# Nanobody variants against the Immunity protein 45 domain-containing protein from *Capnocytophaga*

Target sequence: MNKLKINVVTLKEDEYLIRDSIRFENCSYLQLLIDYEDIATYPDFEDMLIVPSELCKSSLQTGEYLLFTCACGVADDGGWSKIKVTHSEAIVQWDFLRGKPYCFKFSKENYLKEIQIINKKSYTFIPKEIIFPEI

Starting nanobody: QVQLQESGGGLVQAGGSLRLSCAASGTLSGVQYMGWYRQAPGKEREFVAAITRTGSTVYADSVKGRFTISRDNAKNTVYLQMNSLKPEDTAVYYCAVSLDSVIGPDYVSYWGQGTQVTVSS

Here is the predicted structure of the unmutated complex.
Amino acid sequence: MNKLKINVVTLKEDEYLIRDSIRFENCSYLQLLIDYEDIATYPDFEDMLIVPSELCKSSLQTGEYLLFTCACGVADDGGWSKIKVTHSEAIVQWDFLRGKPYCFKFSKENYLKEIQIINKKSYTFIPKEIIFPEI
Amino acid sequence: QVQLQESGGGLVQAGGSLRLSCAASGTLSGVQYMGWYRQAPGKEREFVAAITRTGSTVYADSVKGRFTISRDNAKNTVYLQMNSLKPEDTAVYYCAVSLDSVIGPDYVSYWGQGTQVTVSS
Repeated sequence: MNKLKINVVTLKEDEYLIRDSIRFENCSYLQLLIDYEDIATYPDFEDMLIVPSELCKSSLQTGEYLLFTCACGVADDGGWSKIKVTHSEAIVQWDFLRGKPYCFKFSKENYLKEIQIINKKSYTFIPKEIIFPEI
Repeated sequence: QVQLQESGGGLVQAGGSLRLSCAASGTLSGVQYMGWYRQAPGKEREFVAAITRTGSTVYADSVKGRFTISRDNAKNTVYLQMNSLKPEDTAVYYCAVSLDSVIGPDYVSYWGQGTQVTVSS
């Protein structure tokens, strides 16, 4: 079982997040740790943002969700595609179907508990709008 | 561990130029940016400029258009070209390396020793 930790990082005055040559300020973003490592430190996940609304939706049912996207907010523009999220009795599983064969398995309790942090406060999250590619 | 060696500070008249260098050595895997902060007497340390792992550059508004950051990837060295210097630019300039994507002094992982820049009127 992988361990999921989600942190909301709220940028203070004079703090900036830089992803994909875009400067973000006066906002919040999600930091995601898998097995105590910030996934953004992996080369395969550089310059991405975690999509809070998609992550919340993924906690409700099995489906495909755009959990990661480019900083520009256009889905699949930076090589990101939807991830298969599968709910079973005790497990939530992520399958990265495009590019890299990552598979993460979380206990359902861990997954649901961590995702609740997203709605604890009224945050001004990035990305603000996701443009999905046409089928 | 990362070791940082700064050079290039000094005294210059207003309107002049200086070029700072910072050479990084040690374990650089996971570095998200290298850059410069500065601290004037009695002030908090403030961001100046950074260059990210992918080569994107970021500047504080107070130096934009006057300062240019660049990187020599083969030498793991960053440079700060400071043009049109003002007395307000007088500070100790610190090289910084961060393992975090957030720019801010609380997110810096390694600091250099600092180099004094003094701009006389």

All structures and binding outcomes on this page are computed from modelled complexes; none has been measured. Residues are numbered sequentially along each chain.

## I103P

Swapping I to P at position 103, in the nanobody's CDR3, is predicted to diminish binding. In the starting design, I103 lies against the target's loop residue Y16, and the two backbones share an H-bond. The model gives no trustworthy placement for P103, so its contacts can't be compared. One likely reason is that proline has no backbone NH to offer and is rigid, a poor fit where the backbone itself is bonded to the target. The starting design stays the best design so far.

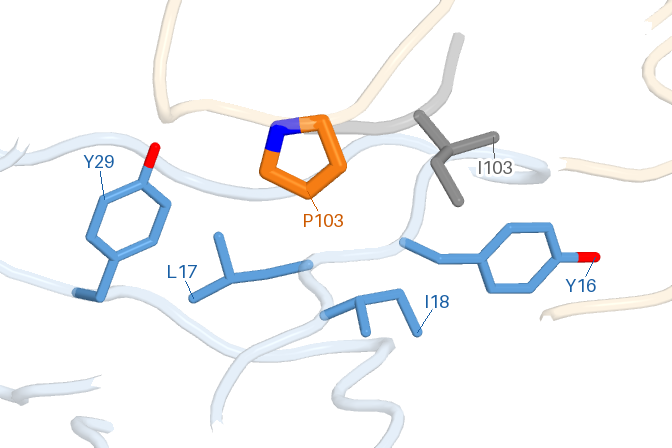
Close-up of I103P laid onto the earlier design's pose, with the old side chain in gray, the new one in orange and target residues Y16, L17, I18 and Y29 in blue. Throughout, dashed lines are the polar contacts of just the one model drawn; the text goes by what most predictions agree on, which may be fewer bonds.

## S101R

The S to R swap at position 101, also in CDR3, comes out behind in the prediction. S101 is a small polar residue that H-bonds to R19 on a target strand. The variant has no reliable modelled pose, so the fate of that bond is unknown. Still, arginine is much larger than serine and carries the same positive charge as R19, which probably makes it a poor neighbor here. The variant is not carried forward.

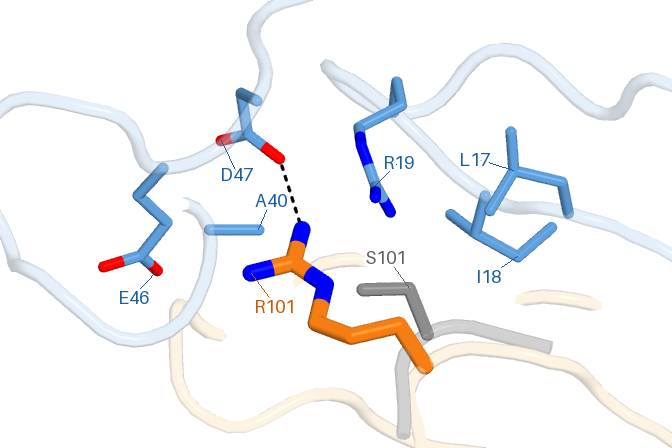
Close-up of S101R, with target residues L17, I18, R19, A40, E46 and D47.

## I103V

Back at position 103, the milder swap from I to V is predicted to be neutral. V103 keeps both the backbone H-bond with the target's Y16 and the contact with its side chain, and it also reaches I18 on the neighboring strand. Valine is slightly smaller than isoleucine but just as greasy, which may be why so little changes. With no predicted gain, I103 stays in the best design so far.

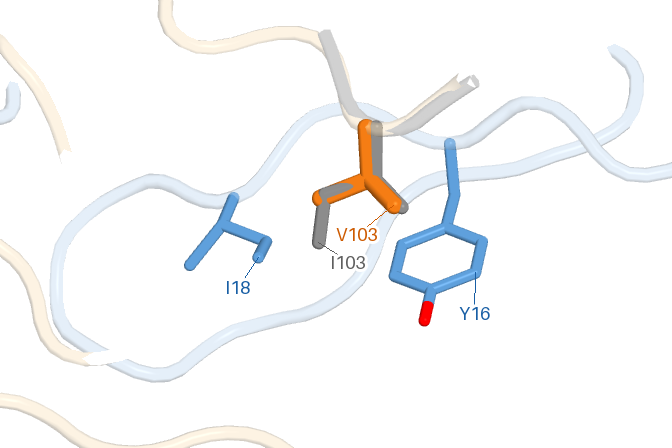
Close-up of I103V, with target residues Y16 and I18.

## T52V

Changing T to V at position 52, in CDR2, is predicted to boost binding. T52 sits against the target's I18, a greasy strand residue. In this variant's model V52 makes only a marginal contact with it, so the contacts themselves don't account for the gain. Valine is close to threonine in size but lacks its hydroxyl, and a less polar side chain may simply suit the surroundings of I18 better. The best design so far now carries V52.

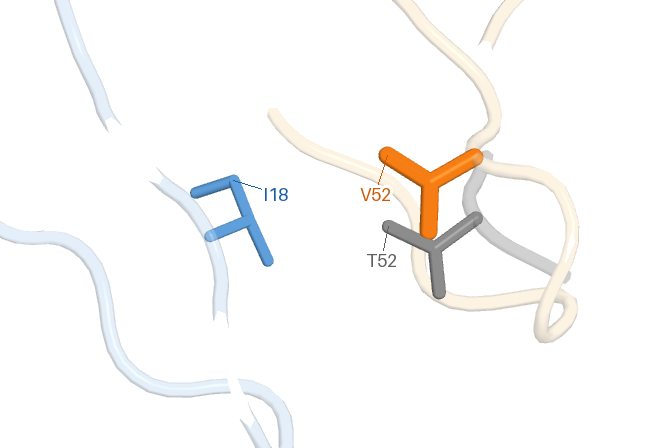
Close-up of T52V, with target residue I18.

## V58L

The V to L swap at position 58, in CDR2, is disfavored by the calculation. V58 is another of the nanobody's contacts with the target's I18. No dependable pose comes out for the variant, so its contacts can't show what goes wrong. Leucine is just as greasy as valine but larger, and the extra bulk may be hard to place. V58 is kept.

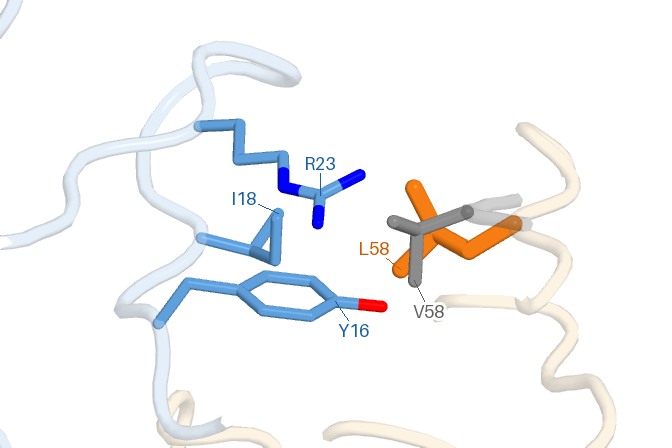
Close-up of V58L, with target residues Y16, I18 and R23.

## D106E

With D swapped to E at position 106, in CDR3, computed binding goes down. D106 sits close to the target's E15, and both are negatively charged, so they should repel each other. Glutamate keeps that charge on a longer side chain, so the swap does nothing to remove the clash of charges. The variant's own pose is too uncertain to show more. The best design so far keeps D106.

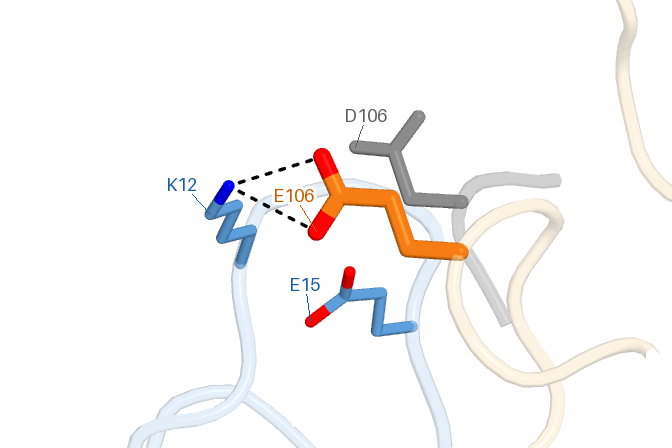
Close-up of D106E, with target residues K12 and E15.

## Y107R

Swapping Y to R at position 107, in CDR3, is predicted to boost binding by a large margin. Y107 rests against the target's E15. R107 keeps that contact and adds a salt bridge, pairing its positive charge with the acid, which is the likeliest source of the gain. Two neighbors change as well: P105 now touches the target's D14, and D106 is no longer crowded against E15. R107 joins V52 in the best design so far.

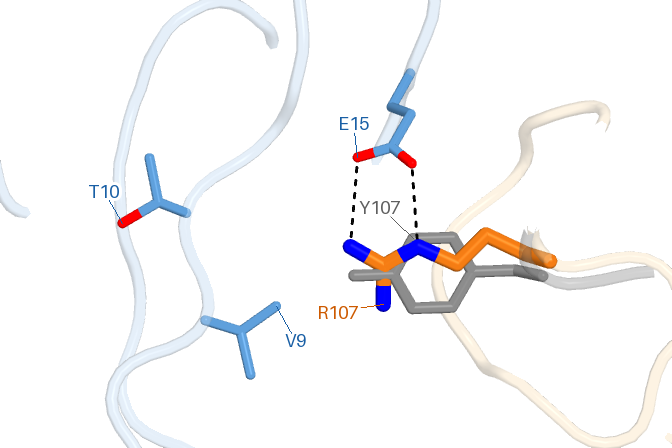
Close-up of Y107R, with target residues V9, T10 and E15.

## V58L, with V52 and R107 in place

Tried again on the updated design, the V to L swap at position 58 is predicted to be neutral. This time there is a usable pose. L58 leaves I18 and lies against the target's Y16 and R23 instead. Elsewhere, the framework residue F47 loses its contact with Y16, and the backbone of Y59 loses an H-bond to R23. The new contacts may roughly offset the lost ones. V58 stays.

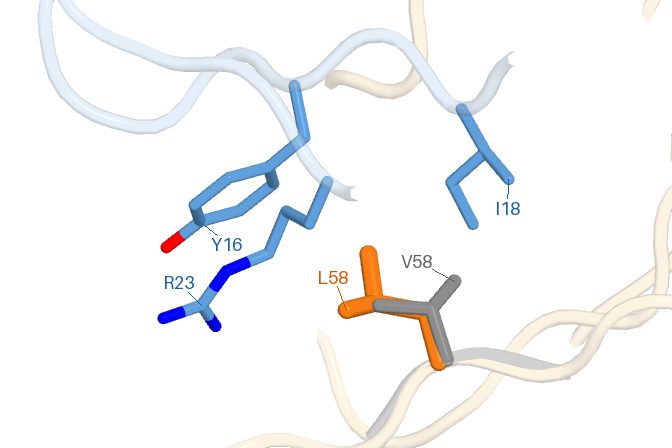
Close-up of V58L on the updated design, with target residues Y16, I18 and R23.

## Y33H

The Y to H swap at position 33, in CDR1, is favored by the calculation. Neither Y33 nor H33 has a steady contact with the target, and the only change seen at the interface is a loss, as P105 lets go of D14. The contacts therefore don't explain the result. Histidine is smaller and more polar than tyrosine, but how that would help from here is unclear. H33 is carried forward with V52 and R107.

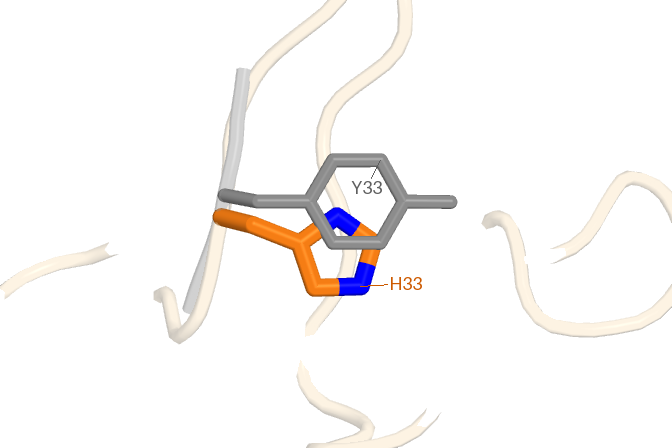
Close-up of Y33H, where no target residue is close enough to be drawn.

## G30R

Swapping G to R at position 30, in CDR1, is predicted to be neutral. G30 has no side chain to reach the target and makes no steady contact. R30 forms a salt bridge with the target's E37, a sensible pairing of opposite charges, but the H-bond from the backbone of Y59 to R23 disappears. That loss may cancel the gain. The best design so far keeps G30.

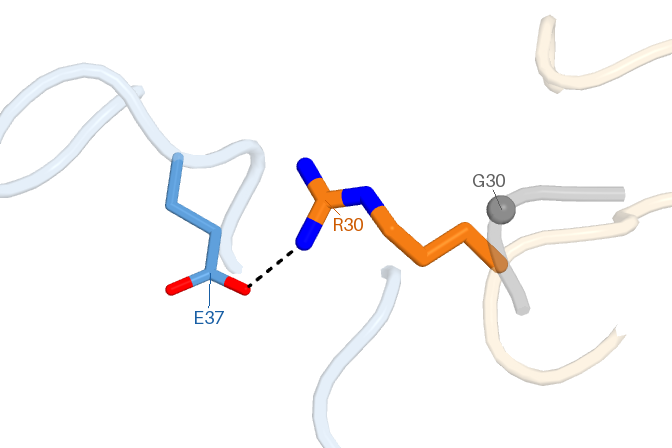
Close-up of G30R, with target residue E37.

## R107M

Replacing R with M at position 107 is predicted to be deleterious. R107 both touches the target's E15 and forms a salt bridge with it, while M107 has only a glancing contact. P105 regains its contact with D14, but that evidently doesn't make up the difference. Methionine is a long side chain without a charge, so the result suggests that reach alone is not enough beside an acid. R107 stays.

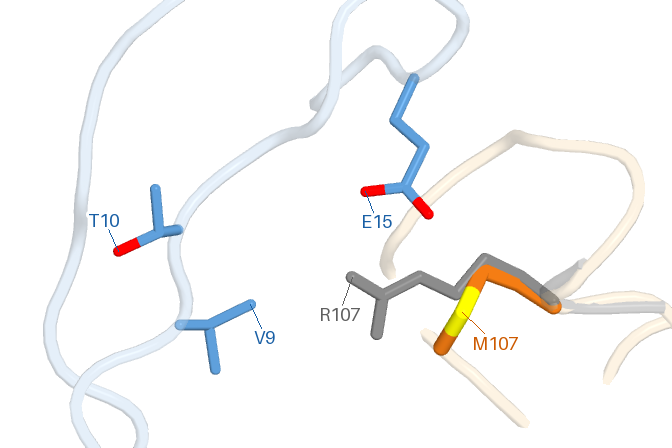
Close-up of R107M, with target residues V9, T10 and E15.

## V58S

Position 58 returns with a swap from V to S, and computed binding stays about level. In the current design V58 lies against both I18 and R23 of the target. S58 gives up those contacts for an H-bond to R23, while I103 now reaches I18 and P105 reaches D14. A small polar residue seems able to trade greasy contact for a polar one here. V58 is retained.

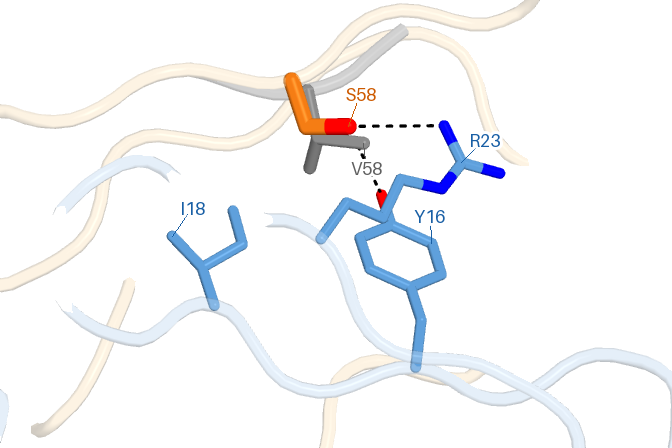
Close-up of V58S, with target residues Y16, I18 and R23.

## G104H

The G to H swap at position 104, in CDR3, comes out behind in the prediction, even though H104 gains firm contact with the target's D14 and E15, which G104 only grazes. The cost shows up around it: D106 loses its salt bridge with K12, R107 loses its packing against E15, and the Y59 backbone loses its H-bond to R23. The bulkier side chain probably disturbs its neighbors. G104 stays.

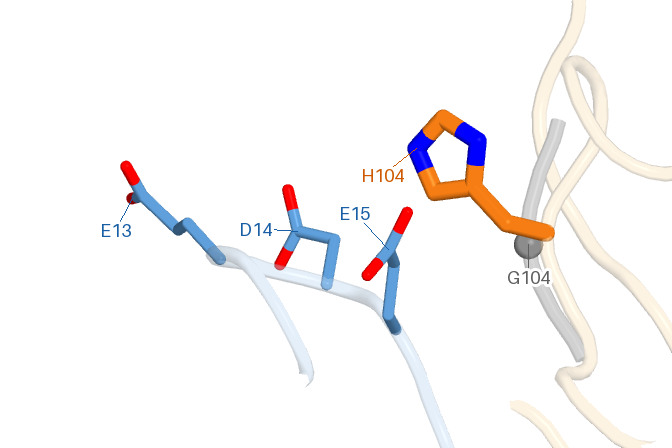
Close-up of G104H, with target residues E13, D14 and E15.

## D106E, with V52, R107 and H33 in place

On the current design, D to E at position 106 is predicted to be neutral. D106 now forms a salt bridge with the target's K12, and E106 keeps it, as expected from a side chain with the same charge. The longer residue also comes close to the like-charged E15, while P105 picks up D14. Benefit and cost appear to balance, and D106 remains.

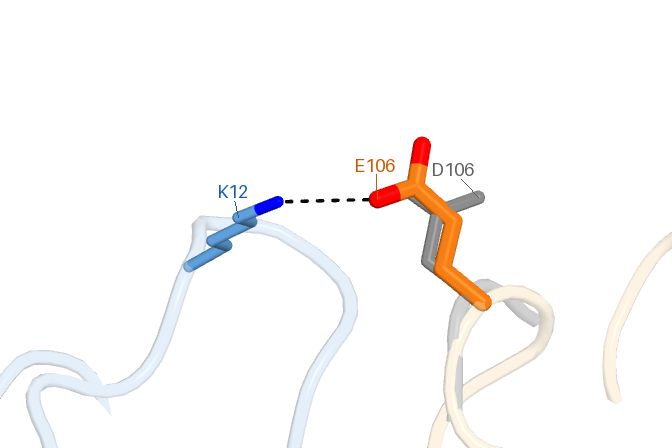
Close-up of D106E on the current design, with target residue K12.

## R107F

Computed binding goes down when R becomes F at position 107. F107 still lies against the target's E15, but the salt bridge is gone, since phenylalanine has no charge to offer. Next to it, D106 loses its own salt bridge with K12 and ends up near E15, acid beside acid. The best design so far holds on to R107.

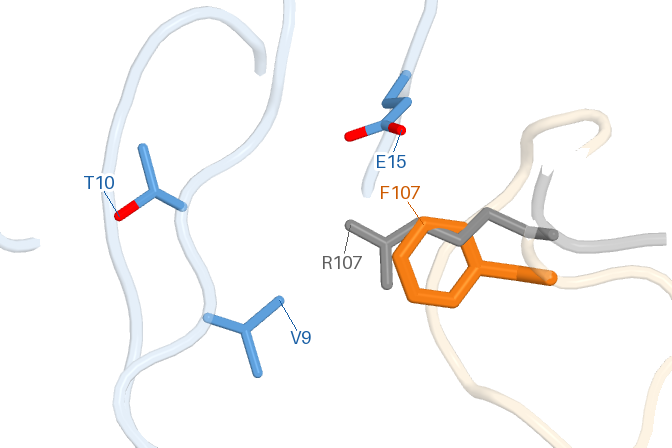
Close-up of R107F, with target residues V9, T10 and E15.

## R53Y

The swap from R to Y at position 53, in CDR2, is predicted to diminish binding. R53 forms a salt bridge with the target's E46, and its side chain H-bonds to the backbone of A40 and T41. Y53 keeps the bond to A40 and rests against E46, but it loses T41 and the salt bridge. Tyrosine is uncharged, so it can't replace arginine's pairing with the acid. R53 stays.

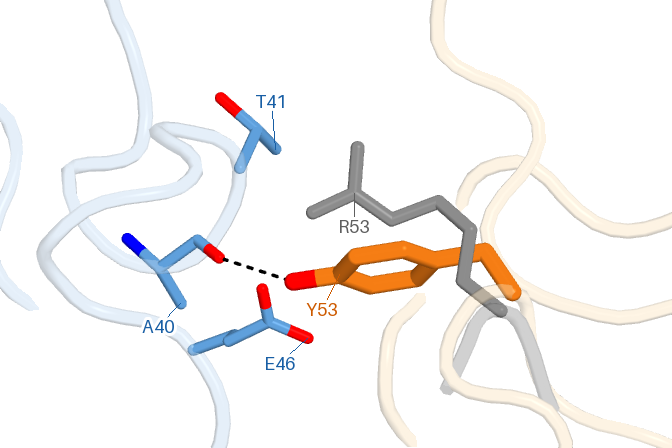
Close-up of R53Y, with target residues A40, T41 and E46.

## I103T

At position 103, I to T is disfavored by the calculation. T103 keeps the backbone H-bond with the target's Y16 and adds one from its side chain to the Y16 backbone, but the packing against Y16 is lost. D61 also gains a salt bridge with R23. Despite these polar gains the variant falls behind, which suggests that greasy contact matters more at this spot. I103 is kept.

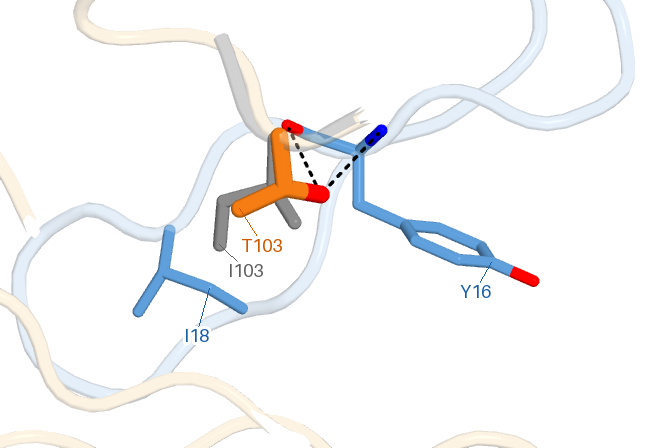
Close-up of I103T, with target residues Y16 and I18.

## V102I

Swapping V to I at position 102, in CDR3, is predicted to be deleterious. I102 touches the same target residues as V102: L11, E15 and Y29. Nearby, S101 loses its H-bond to R19, while S56 gains contact with S21 and P105 with D14. Isoleucine is only slightly larger than valine, but that may be enough to disturb S101. V102 stays.

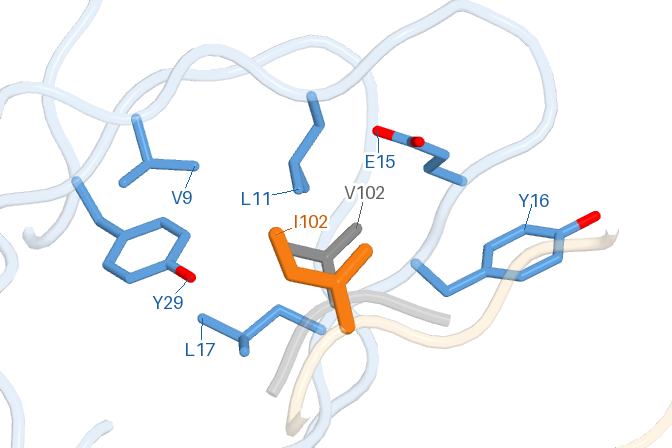
Close-up of V102I, with target residues V9, L11, E15, Y16, L17 and Y29.

## The final design

The overall best is the variant with V52, R107 and H33. It is predicted to bind far better than the starting design, and its modelled interface is held with moderate confidence.

Final nanobody: QVQLQESGGGLVQAGGSLRLSCAASGTLSGVQHMGWYRQAPGKEREFVAAIVRTGSTVYADSVKGRFTISRDNAKNTVYLQMNSLKPEDTAVYYCAVSLDSVIGPDRVSYWGQGTQVTVSS

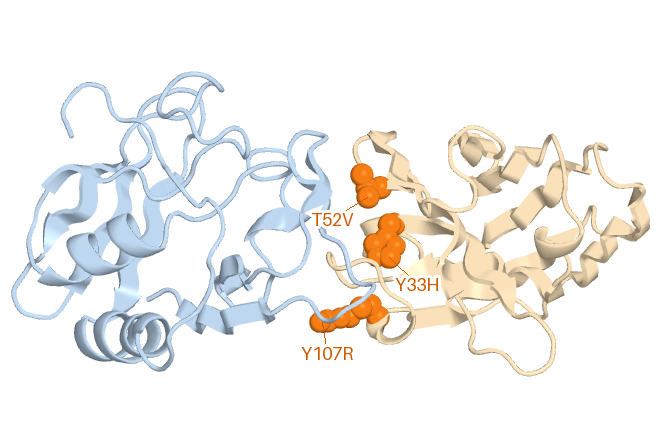
The whole final complex, with the target in pale blue, the nanobody in pale orange and the side chains that differ from the start as orange spheres.

## What this target wants from a binder

The predictions favor matching charge with charge. Position 107 needs a positive side chain facing the target's E15: arginine beats tyrosine by a wide margin there, and both methionine and phenylalanine fall behind it. Position 53 likewise favors arginine, facing E46, over tyrosine. At 106, glutamate falls behind aspartate in the earlier design but matches it once R107 and H33 are present, when both can pair with K12. An acid here still risks sitting too close to E15.

The middle of CDR3 asks for greasy side chains of the right size. Position 103 accepts isoleucine or valine against Y16, but not threonine or proline. Position 102 favors valine over isoleucine. Beside them, small residues are favored in the swaps tried: serine at 101 over arginine, and glycine at 104 over histidine.

CDR2 is more forgiving in places. Valine is favored over threonine at 52, near I18, while 58 tolerates valine, leucine or serine in the later designs, though leucine falls behind before R107 is in place. In CDR1, histidine at 33 is favored for reasons the contacts don't show, and a new salt bridge from position 30 brings no predicted gain. What to avoid is uncharged residues in place of the arginines at 53 and 107, and added bulk at 101, 102 or 104, even when it brings new contacts.